# Antibody Fv substitutions at a helical site on a Nocardia nuclear transport factor 2 family protein

A tryptophan set in a helix, with arginines and glutamates close by, marked the site on the target, a nuclear transport factor 2 family protein from Nocardia. The binder was an antibody Fv. All structures and binding outcomes described here were predicted by computer, not measured.

Target sequence: MAHSDRVEAYYELTQAKAQYCYNLDARDWGALAELMTEDVEFDVGDGDPRIPVLYGVENAIRMLRVSLAGSRSVHQVHTPLIDLDGDEARVVWTMHDRVIWEDGRSRTGYGHYRERWVRAEREWKLASLRLTRLITDLDRAPVTIYDMGDWTTRSTADI

Starting design: VH: QVQLVESGGGVVQPGRSLRLSCAASGFTFSDYNMHWVRQAPGKGLEWVAVIDPIPNMKYYADSVKGRFTISRDNSKNTLYLQMNSLRAEDTAVYYCARNSRKGKTIIFGLAIWGQGTMVTVSS VL: DIQMTQSPSTLSASVGDRVTITCRASQSISKFLAWYQQKPGKAPKLLIYKASKLQSGVPLRFSGSGSGTEFTLTISSLQPDDFATYYCQQYLTTDTFGQGTKVEIK

Computed backbone of the complex, before any changes:
């Protein structure tokens, strides 16, 4: 594979995953679904046998919507490990999330997203995701949560 | 060949309970998300609940949350809806429905419907 | 919940007319929209899924278009069998139906 092709894939995959995190935190389920294949495999149980591997974008979105209901969240990913093979990529992201529910519960997690992305036509789409958590803090001491207004309407065009 | 048959409807007083069943045949029941959809007389369609294949992730419309429970028995190819604390506004024909699916690709939309069972909640 | 709004609520038309029904979502649902036809006393029949894909056995005069928040069902030349009520449904999240559009003979 040519050097320029690997650099383009790196840019495109990092943009796609950044968009994933942005859409998830904005609760933009339509935009999030567009980043996934219809038959996406979605494994966020972290080895818990009670939390199944889900198949299909509809099932993945429903689970995310229910699990994040009544919450604010920030999902962050960091410099990926990429194994590129033509129109397929296996990617490991170091990830950090923080979720705070209206009822006072919270979660802060550190771990990895282990993913397969496929390029269809001109777009990378997530084909599988497996979350592995290394560190999880539950129900942290109370924190100040600032009212950020409607940040979901921001874009790079506003910078 | 593919068939869904609802049963268990009837007339009940407000506050009572009723359990609906949906018998499935002609397809591999355990592979599909299954839905309940209802229609009040002279009104439009209202989605009620969905249950995924394995394990059973369950989702409900706000109007029934906390009162209705969807369940399935894959060994009997049967979908259930337990309806508790029934109200007059729950009066409807209740349909069970199955989405479309081909291979690993899930094709969404409710392609297979039963004929419905009538639930009337009145004094 | 994602709300689905159909227009018009009722439409009077003649055989041969081009009929257009609109469905709007309160937030983007991408292409995760289905259209159904229902006749009195019958279960609904799936016409279109993924906004534009015809279900097997559905006549070619039916077509769907749209993405995001605005969707259209079109019947290119209305036939006697097409007088019915039509529903849109989003299935991205918790499956929400529009309120329906009744297509009546003029």
């Amino acid at each position: 594979m040519a050097h320029s092709d690997r650099v383009e894939a790196y840019y495109e995959l990092t943009q796609a995953k950044a968009q994933y995190c942005y859409n998830l935190d904005a609760r933009d389920w339509g935009a999030l679904a567009e980043l996934m294949t219809e038959d996406v495999e979605f494994d966020v149980g972290d080895g818990d046998p009670r939390i199944p591997v889900l198949y299909g974008v509809e099932n993945a979105i429903r689970m995310l919507r229910v699990s994040l209901a009544g919450s604010r969240s920030v999902h962050q990913v960091h410099t990926p490990l990429i194994d590129l093979d033509g129109d397929e990529a296996r990617v490991v992201w170091t990830m950090h999330d923080r979720v705070i529910w209206e009822d006072g519960r919270s979660r802060t997690g550190y771990g990895h997203y282990r993913e397969r992305w496929v390029r269809a036509e001109r777009e990378w789409k997530l084909a599988s995701l497996r979350l592995t958590r290394l560190i999880t803090d539950l129900d942290r001491a109370p924190v100040t949560i600032y009212d950020m207004g409607d940040w979901t309407t921001r874009s790079t065009a506003d910078i | 060949q593919v068939q869904l048959v609802e049963s268990g409807g009837g007339v009940v007083q407000p506050g009572r309970s009723l359990r609906l069943s949906c018998a499935a045949s002609g397809f591999t029941f355990s592979d599909y998300n299954m839905h309940w959809v209802r229609q009040a007389p002279g009104k439009g369609l209202e989605w009620v609940a969905v249950i995924d294949p394995i394990p059973n992730m369950k989702y409900y419309a706000d109007s029934v949350k906390g009162r209705f429970t969807i369940s399935r028995d894959n060994s009997k190819n049967t979908l259930y809806l337990q309806m508790n604390s029934l109200r007059a506004e729950d009066t409807a024909v209740y349909y069970c429905a199955r989405n479309s699916r081909k291979g690993k690709t899930i094709i969404f939309g409710l392609a297979i419907w039963g004929q419905g069972t009538m639930v009337t909640v009145s004094s | 919940d994602i709300q689905m709004t159909q227009s018009p609520s009722t439409l009077s038309a003649s055989v041969g007319d081009r009929v257009t029904i609109t469905c709007r979502a309160s937030q983007s649902i991408s292409k995760f929209l289905a259209w159904y036809q229902q006749k009195p006393g019958k279960a609904p029949k799936l016409l279109i899924y993924k906004a534009s894909k015809l279900q097997s056995g559905v006549p070619l005069r039916f077509s769907g278009s749209g993405s995001g928040t605005e969707f259209t069902l079109t019947i290119s030349s209305l036939q006697p069998d097409d007088f019915a009520t039509y529903y849109c449904q989003q299935y991205l999240t918790t499956d929400t139906f529009g309120q329906g559009t009744k297509v009546e003979i003029k």

Binder residues carry the prefix VH or VL and are numbered sequentially along each chain, not by an antibody scheme. Residues without a prefix belong to the target. Each trial was compared with the working design, the best one found up to that point.

In the starting model, VL Leu92 and VL Thr93 lay against Trp29, while VH Val50, VH Tyr59 and VL Asp95 met Arg62. VL Lys50 formed a salt bridge with Glu38, in a loop of the target.

## The helical face from Trp29 to Val66

Trial 1 combined VL S30T with VL T94I, and predicted binding was reduced. VL Ser30, in CDR-L1, had rested against Glu34 and hydrogen-bonded to it, whereas VL Thr94, in CDR-L3, had only grazed Arg65. The variant could not be placed reliably on the target, so its new contacts were unknown. Both substitutions added bulk, but this trial could not separate their effects.

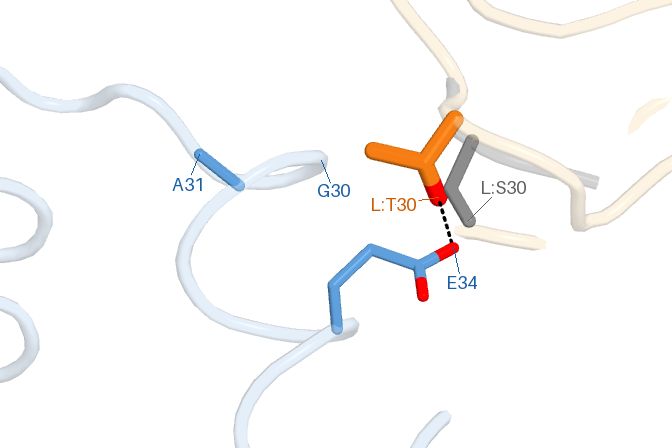
VL S30T beside Gly30, Ala31 and Glu34, with the old side chain in gray, the new one in orange and target residues in blue. Each close-up shows one of several predicted models, with close polar atoms joined by dashes; the description keeps to bonds found in a majority of the models.

In trial 2, VH Y59V was predicted to bind more weakly. The tyrosine, in CDR-H2, had packed against Arg62 and Val66, and no dependable pose emerged without it. An aromatic ring can cover both the flat end of an arginine and a neighbouring aliphatic group. Valine was probably too short to do the same.

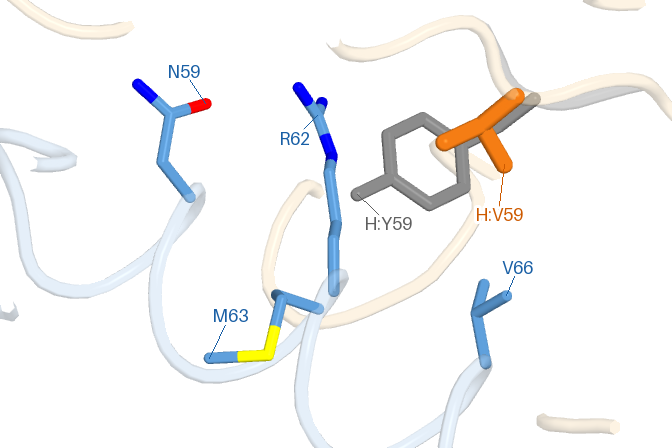
VH Y59V with Asn59, Arg62, Met63 and Val66 of the target.

VL T93Q, in trial 3, left predicted binding essentially unchanged. The threonine had packed on Trp29 and Arg65, with a backbone hydrogen bond to Arg62. Glutamine kept the packing and hydrogen-bonded to Trp29 and Arg65 instead, while VH Phe108 came to rest on Asn59 and Arg62. The position evidently tolerated a longer polar side chain, but the added contacts brought no net gain, and threonine was retained.

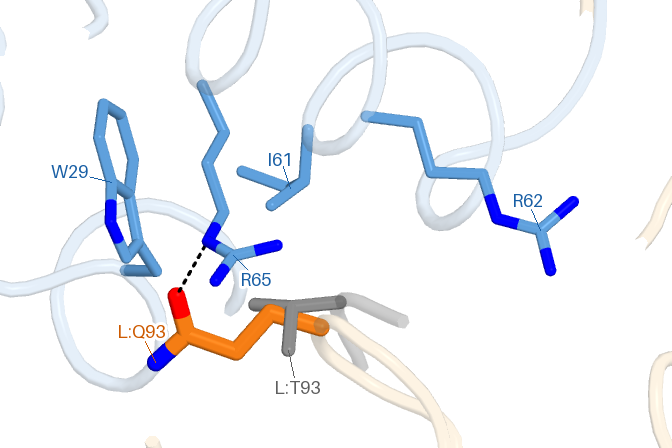
VL T93Q among Trp29, Ile61, Arg62 and Arg65.

Trial 4 paired VH Y59N with VL L92R and gave weaker predicted binding. VH Tyr59 had covered Arg62 and Val66, and VL Leu92 had packed against Trp29 and Ile61. The model found no convincing arrangement for the variant. Losing the ring, as in trial 2, and bringing a charge to a hydrophobic patch were both plausible causes.

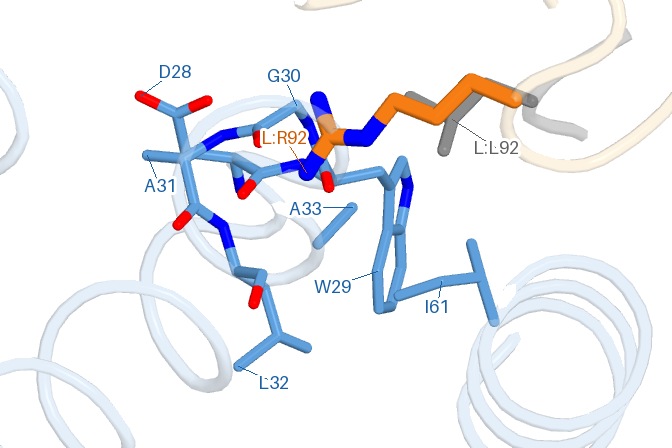
VL L92R, laid onto the earlier design's pose, with Asp28, Trp29, Gly30, Ala31, Leu32, Ala33 and Ile61.

Trial 5 introduced VL F32I, which reduced predicted binding. The phenylalanine, in CDR-L1, had lain on Ala33 and Val57, and the isoleucine variant had no well-defined pose. Both residues are hydrophobic, so the result suggested that this patch needed the reach or flatness of a ring.

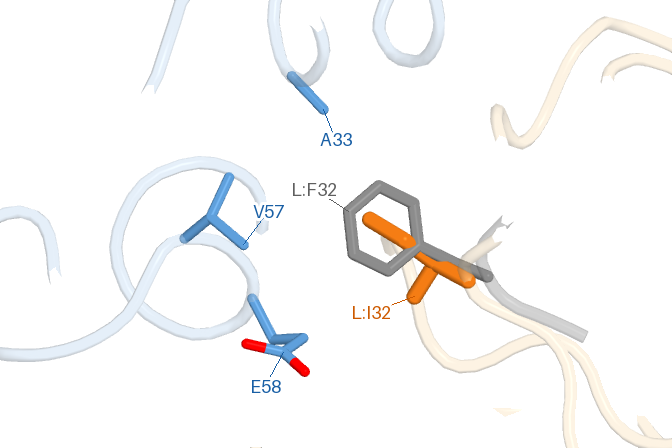
VL F32I facing Ala33, Val57 and Glu58.

Tested alone in trial 6, VL S30T was predicted to bind more weakly. The serine had packed on and hydrogen-bonded to Glu34, whereas the threonine variant's placement was uncertain. Threonine retains the hydroxyl, so its extra methyl group may have crowded the helix or turned the hydroxyl away. This substitution could have accounted for trial 1, leaving the effect of VL T94I unresolved.

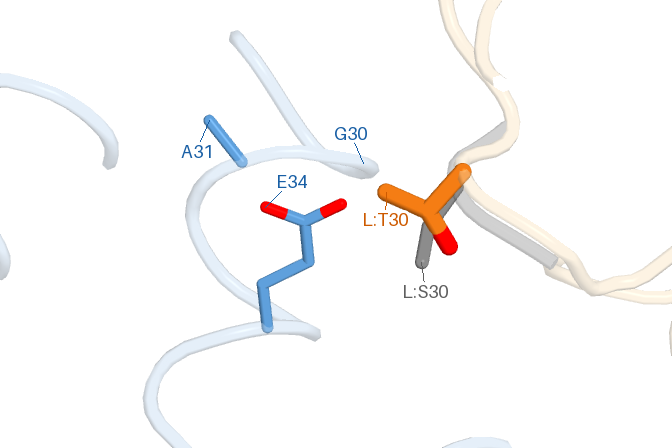
VL S30T next to Gly30, Ala31 and Glu34.

With VL D95Q, in trial 7, predicted binding was reduced. The aspartate, in CDR-L3, had occupied a mixed environment, forming a salt bridge with Arg62 while sitting near the like charge of Glu58. The glutamine variant yielded no trustworthy pose. A neutral amide would remove both the attraction and the repulsion, and the lost salt bridge apparently mattered more.

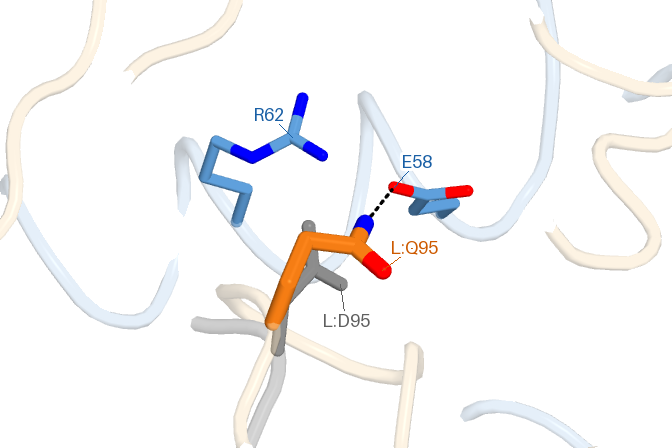
VL D95Q with Glu58 and Arg62.

## Around Glu58, Asn59 and Arg62

Trial 8 made VH N33T and VH I106L together, and the pair lowered predicted binding. VH Asn33, in CDR-H1, had hydrogen-bonded to Asn59, while VH Ile106, in CDR-H3, had only brushed Glu38, Tyr55 and Asn59. With no reliable pose, the loss could not be assigned to either substitution. The working design was still the starting sequence.

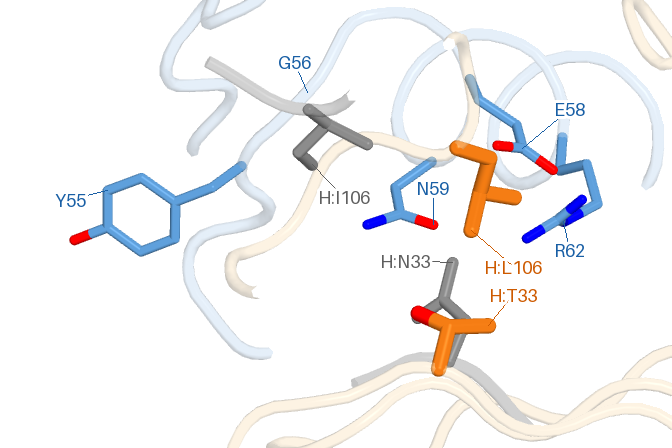
VH I106L and VH N33T, laid onto the earlier design's pose, with Tyr55, Gly56, Glu58, Asn59 and Arg62.

In trial 9, VL D95F was predicted to bind more tightly, and it entered the working design. The aspartate's salt bridge with Arg62 disappeared, along with its unfavorable approach to Glu58. Phenylalanine made no consistent target contact in this model, and the hydrogen bond from VH Asn33 to Asn59 was also lost, so the contacts did not readily explain the gain. Charge removal alone was an unlikely reason, since glutamine had also removed it. The ring may have filled space or steadied the loop in a way the amide could not.

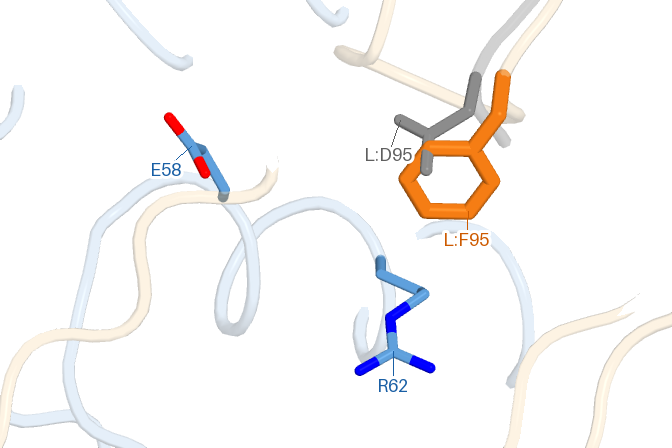
VL D95F with Glu58 and Arg62.

Trial 10 added VH N33F and VH I107T, and predicted binding improved. Position VH 33 touched Asn59 only lightly, both before and after. In CDR-H3, VH Ile107 had skimmed Glu58, and the threonine skimmed Glu58 and Arg62. A hydroxyl might suit these charged neighbours better than a hydrocarbon, but such faint contacts could not show which substitution helped. Both were carried forward.

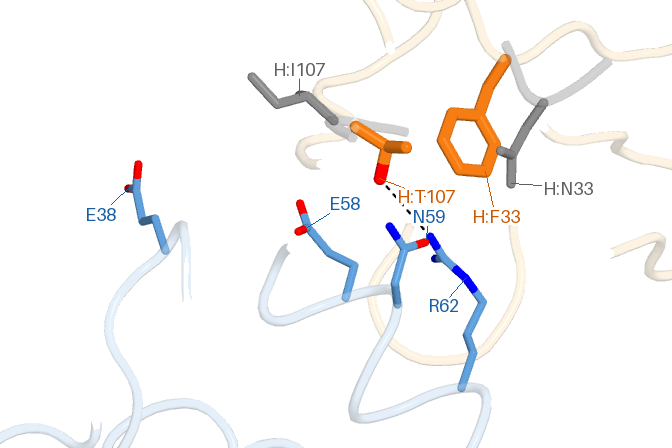
VH I107T and VH N33F with Glu38, Glu58, Asn59 and Arg62.

## The VL loops at Gly30 and the arginines

VL S28T, in trial 11, was predicted to bind much more weakly. The serine, in CDR-L1, had made a main-chain hydrogen bond with the backbone of Gly30. Threonine preserved that bond and also packed on Gly30, so no lost contact explained the drop. A branched side chain may have strained this close approach between backbones.

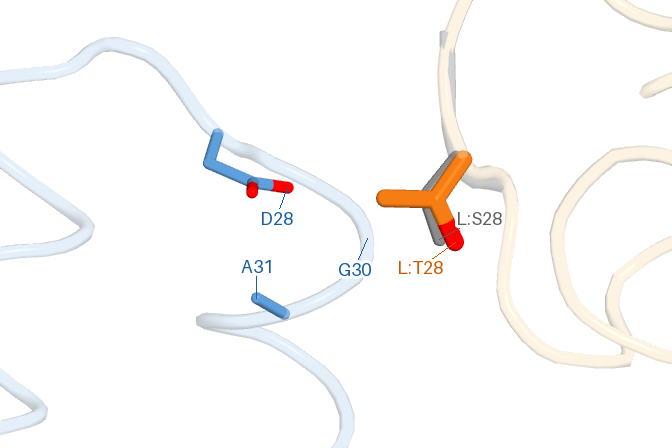
VL S28T beside Asp28, Gly30 and Ala31.

Trial 12 combined VL T94W with the reversion VL F95D, and predicted binding fell sharply. In the working design, VL Phe95 now packed on Arg62, while VL Thr94 lightly touched Arg62 and Arg65. No credible pose was obtained for the variant. Removing the ring undid an earlier gain, and the bulky tryptophan may also have disturbed CDR-L3, but their shares were unknown.

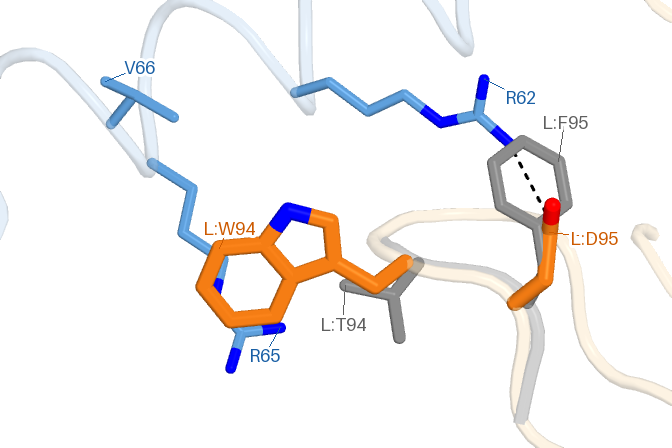
VL T94W and VL F95D with Arg62, Arg65 and Val66.

## The acidic patch and its borders

Predicted binding improved in trial 13 with VH I106S, which joined the working design. The isoleucine had by then been packing against Asp39. Serine instead lay against Glu38 and hydrogen-bonded to Glu58. A small hydroxyl-bearing residue probably suited this cluster of carboxylates, to which neither isoleucine nor the leucine of trial 8 could donate a side-chain hydrogen bond.

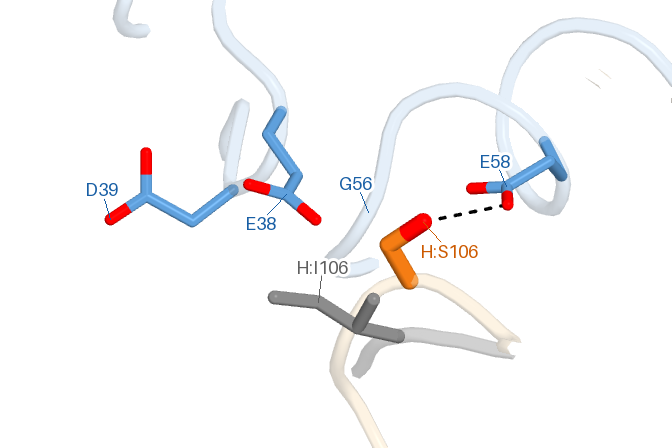
VH I106S among Glu38, Asp39, Gly56 and Glu58.

Trial 14, VL F32Y, made little difference to predicted binding and was not adopted. Phenylalanine had packed on Ala33, Val57 and Glu58. Tyrosine kept the contacts with Val57 and Glu58, lost that with Ala33 and formed no hydrogen bond to the target. Together with trial 5, this pointed to the aromatic ring as the useful feature.

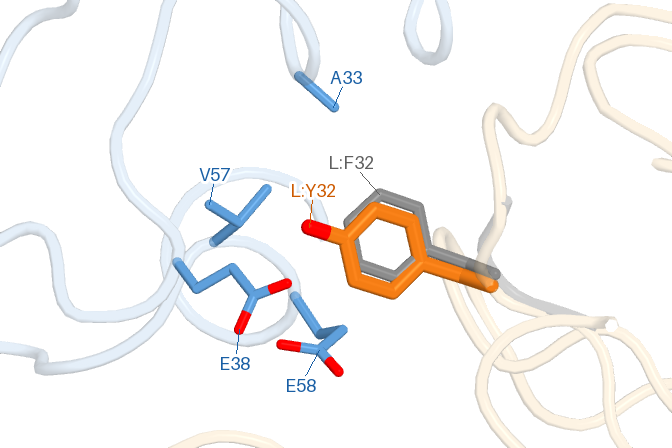
VL F32Y with Ala33, Glu38, Val57 and Glu58.

In trial 15, VH T105Y with VL S30G reduced predicted binding. VH Thr105, in CDR-H3, had made glancing contact with Tyr55, Gly56 and Asn59, and tyrosine merely extended this to Asp39. Glycine at VL 30 gave up the serine's hydrogen bond to Glu34 and its close packing on Gly30 and Glu34. A new backbone hydrogen bond from VH Ser106 to Asp39 did not compensate. Loss of the serine was the likelier cause, although neither substitution was tested alone.

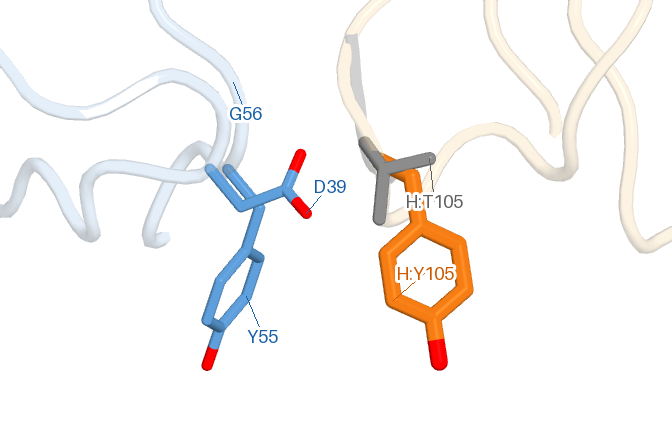
VH T105Y near Asp39, Tyr55 and Gly56.

## The complete interface

The best design came from trial 13 and carried VH N33F, VH I106S, VH I107T and VL D95F. It was predicted to bind far more tightly than the starting design, with a confidently modelled interface.

Final design: VH: QVQLVESGGGVVQPGRSLRLSCAASGFTFSDYFMHWVRQAPGKGLEWVAVIDPIPNMKYYADSVKGRFTISRDNSKNTLYLQMNSLRAEDTAVYYCARNSRKGKTSTFGLAIWGQGTMVTVSS VL: DIQMTQSPSTLSASVGDRVTITCRASQSISKFLAWYQQKPGKAPKLLIYKASKLQSGVPLRFSGSGSGTEFTLTISSLQPDDFATYYCQQYLTTFTFGQGTKVEIK

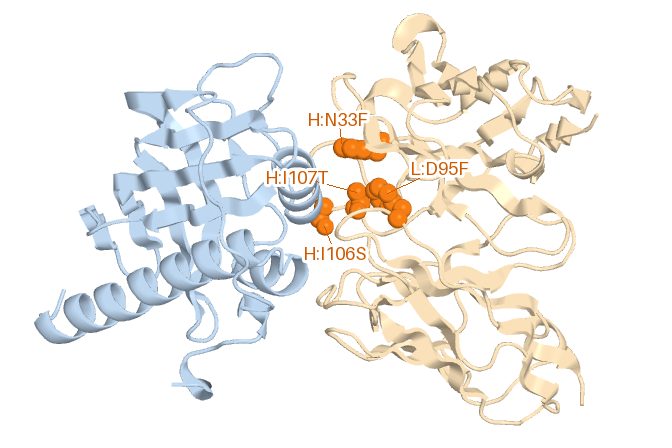
The final complex, with the target in pale blue, the binder in pale orange and side chains that differ from the start as orange spheres.

## What the target wants from a binder

The predictions favored aromatic rings against the helices: VH Tyr59 over Arg62 and Val66, VL Phe95 on Arg62, and phenylalanine or tyrosine at VL 32 over Val57 and Glu58. Trp29 was covered by hydrophobic VL Leu92, which also reached Ile61, and by VL Thr93, where glutamine served about as well.

Small hydroxyl-bearing residues were favored at the acidic positions. In the final model, VH Ser106 and VH Thr107 hydrogen-bonded to Glu58 and VL Ser30 to Glu34, although VH Thr107 had been introduced only together with VH Phe33. Salt bridges from VL Lys50 to Glu38 and from framework VL Asp1 to Arg65 were present but untested.

The predictions argued against branched aliphatic residues at VH 59, VL 32 and VH 106, and against aspartate or glutamine at VL 95. They also disfavored threonine in place of serine at VL 28 and VL 30, where even an added methyl group weakened predicted binding.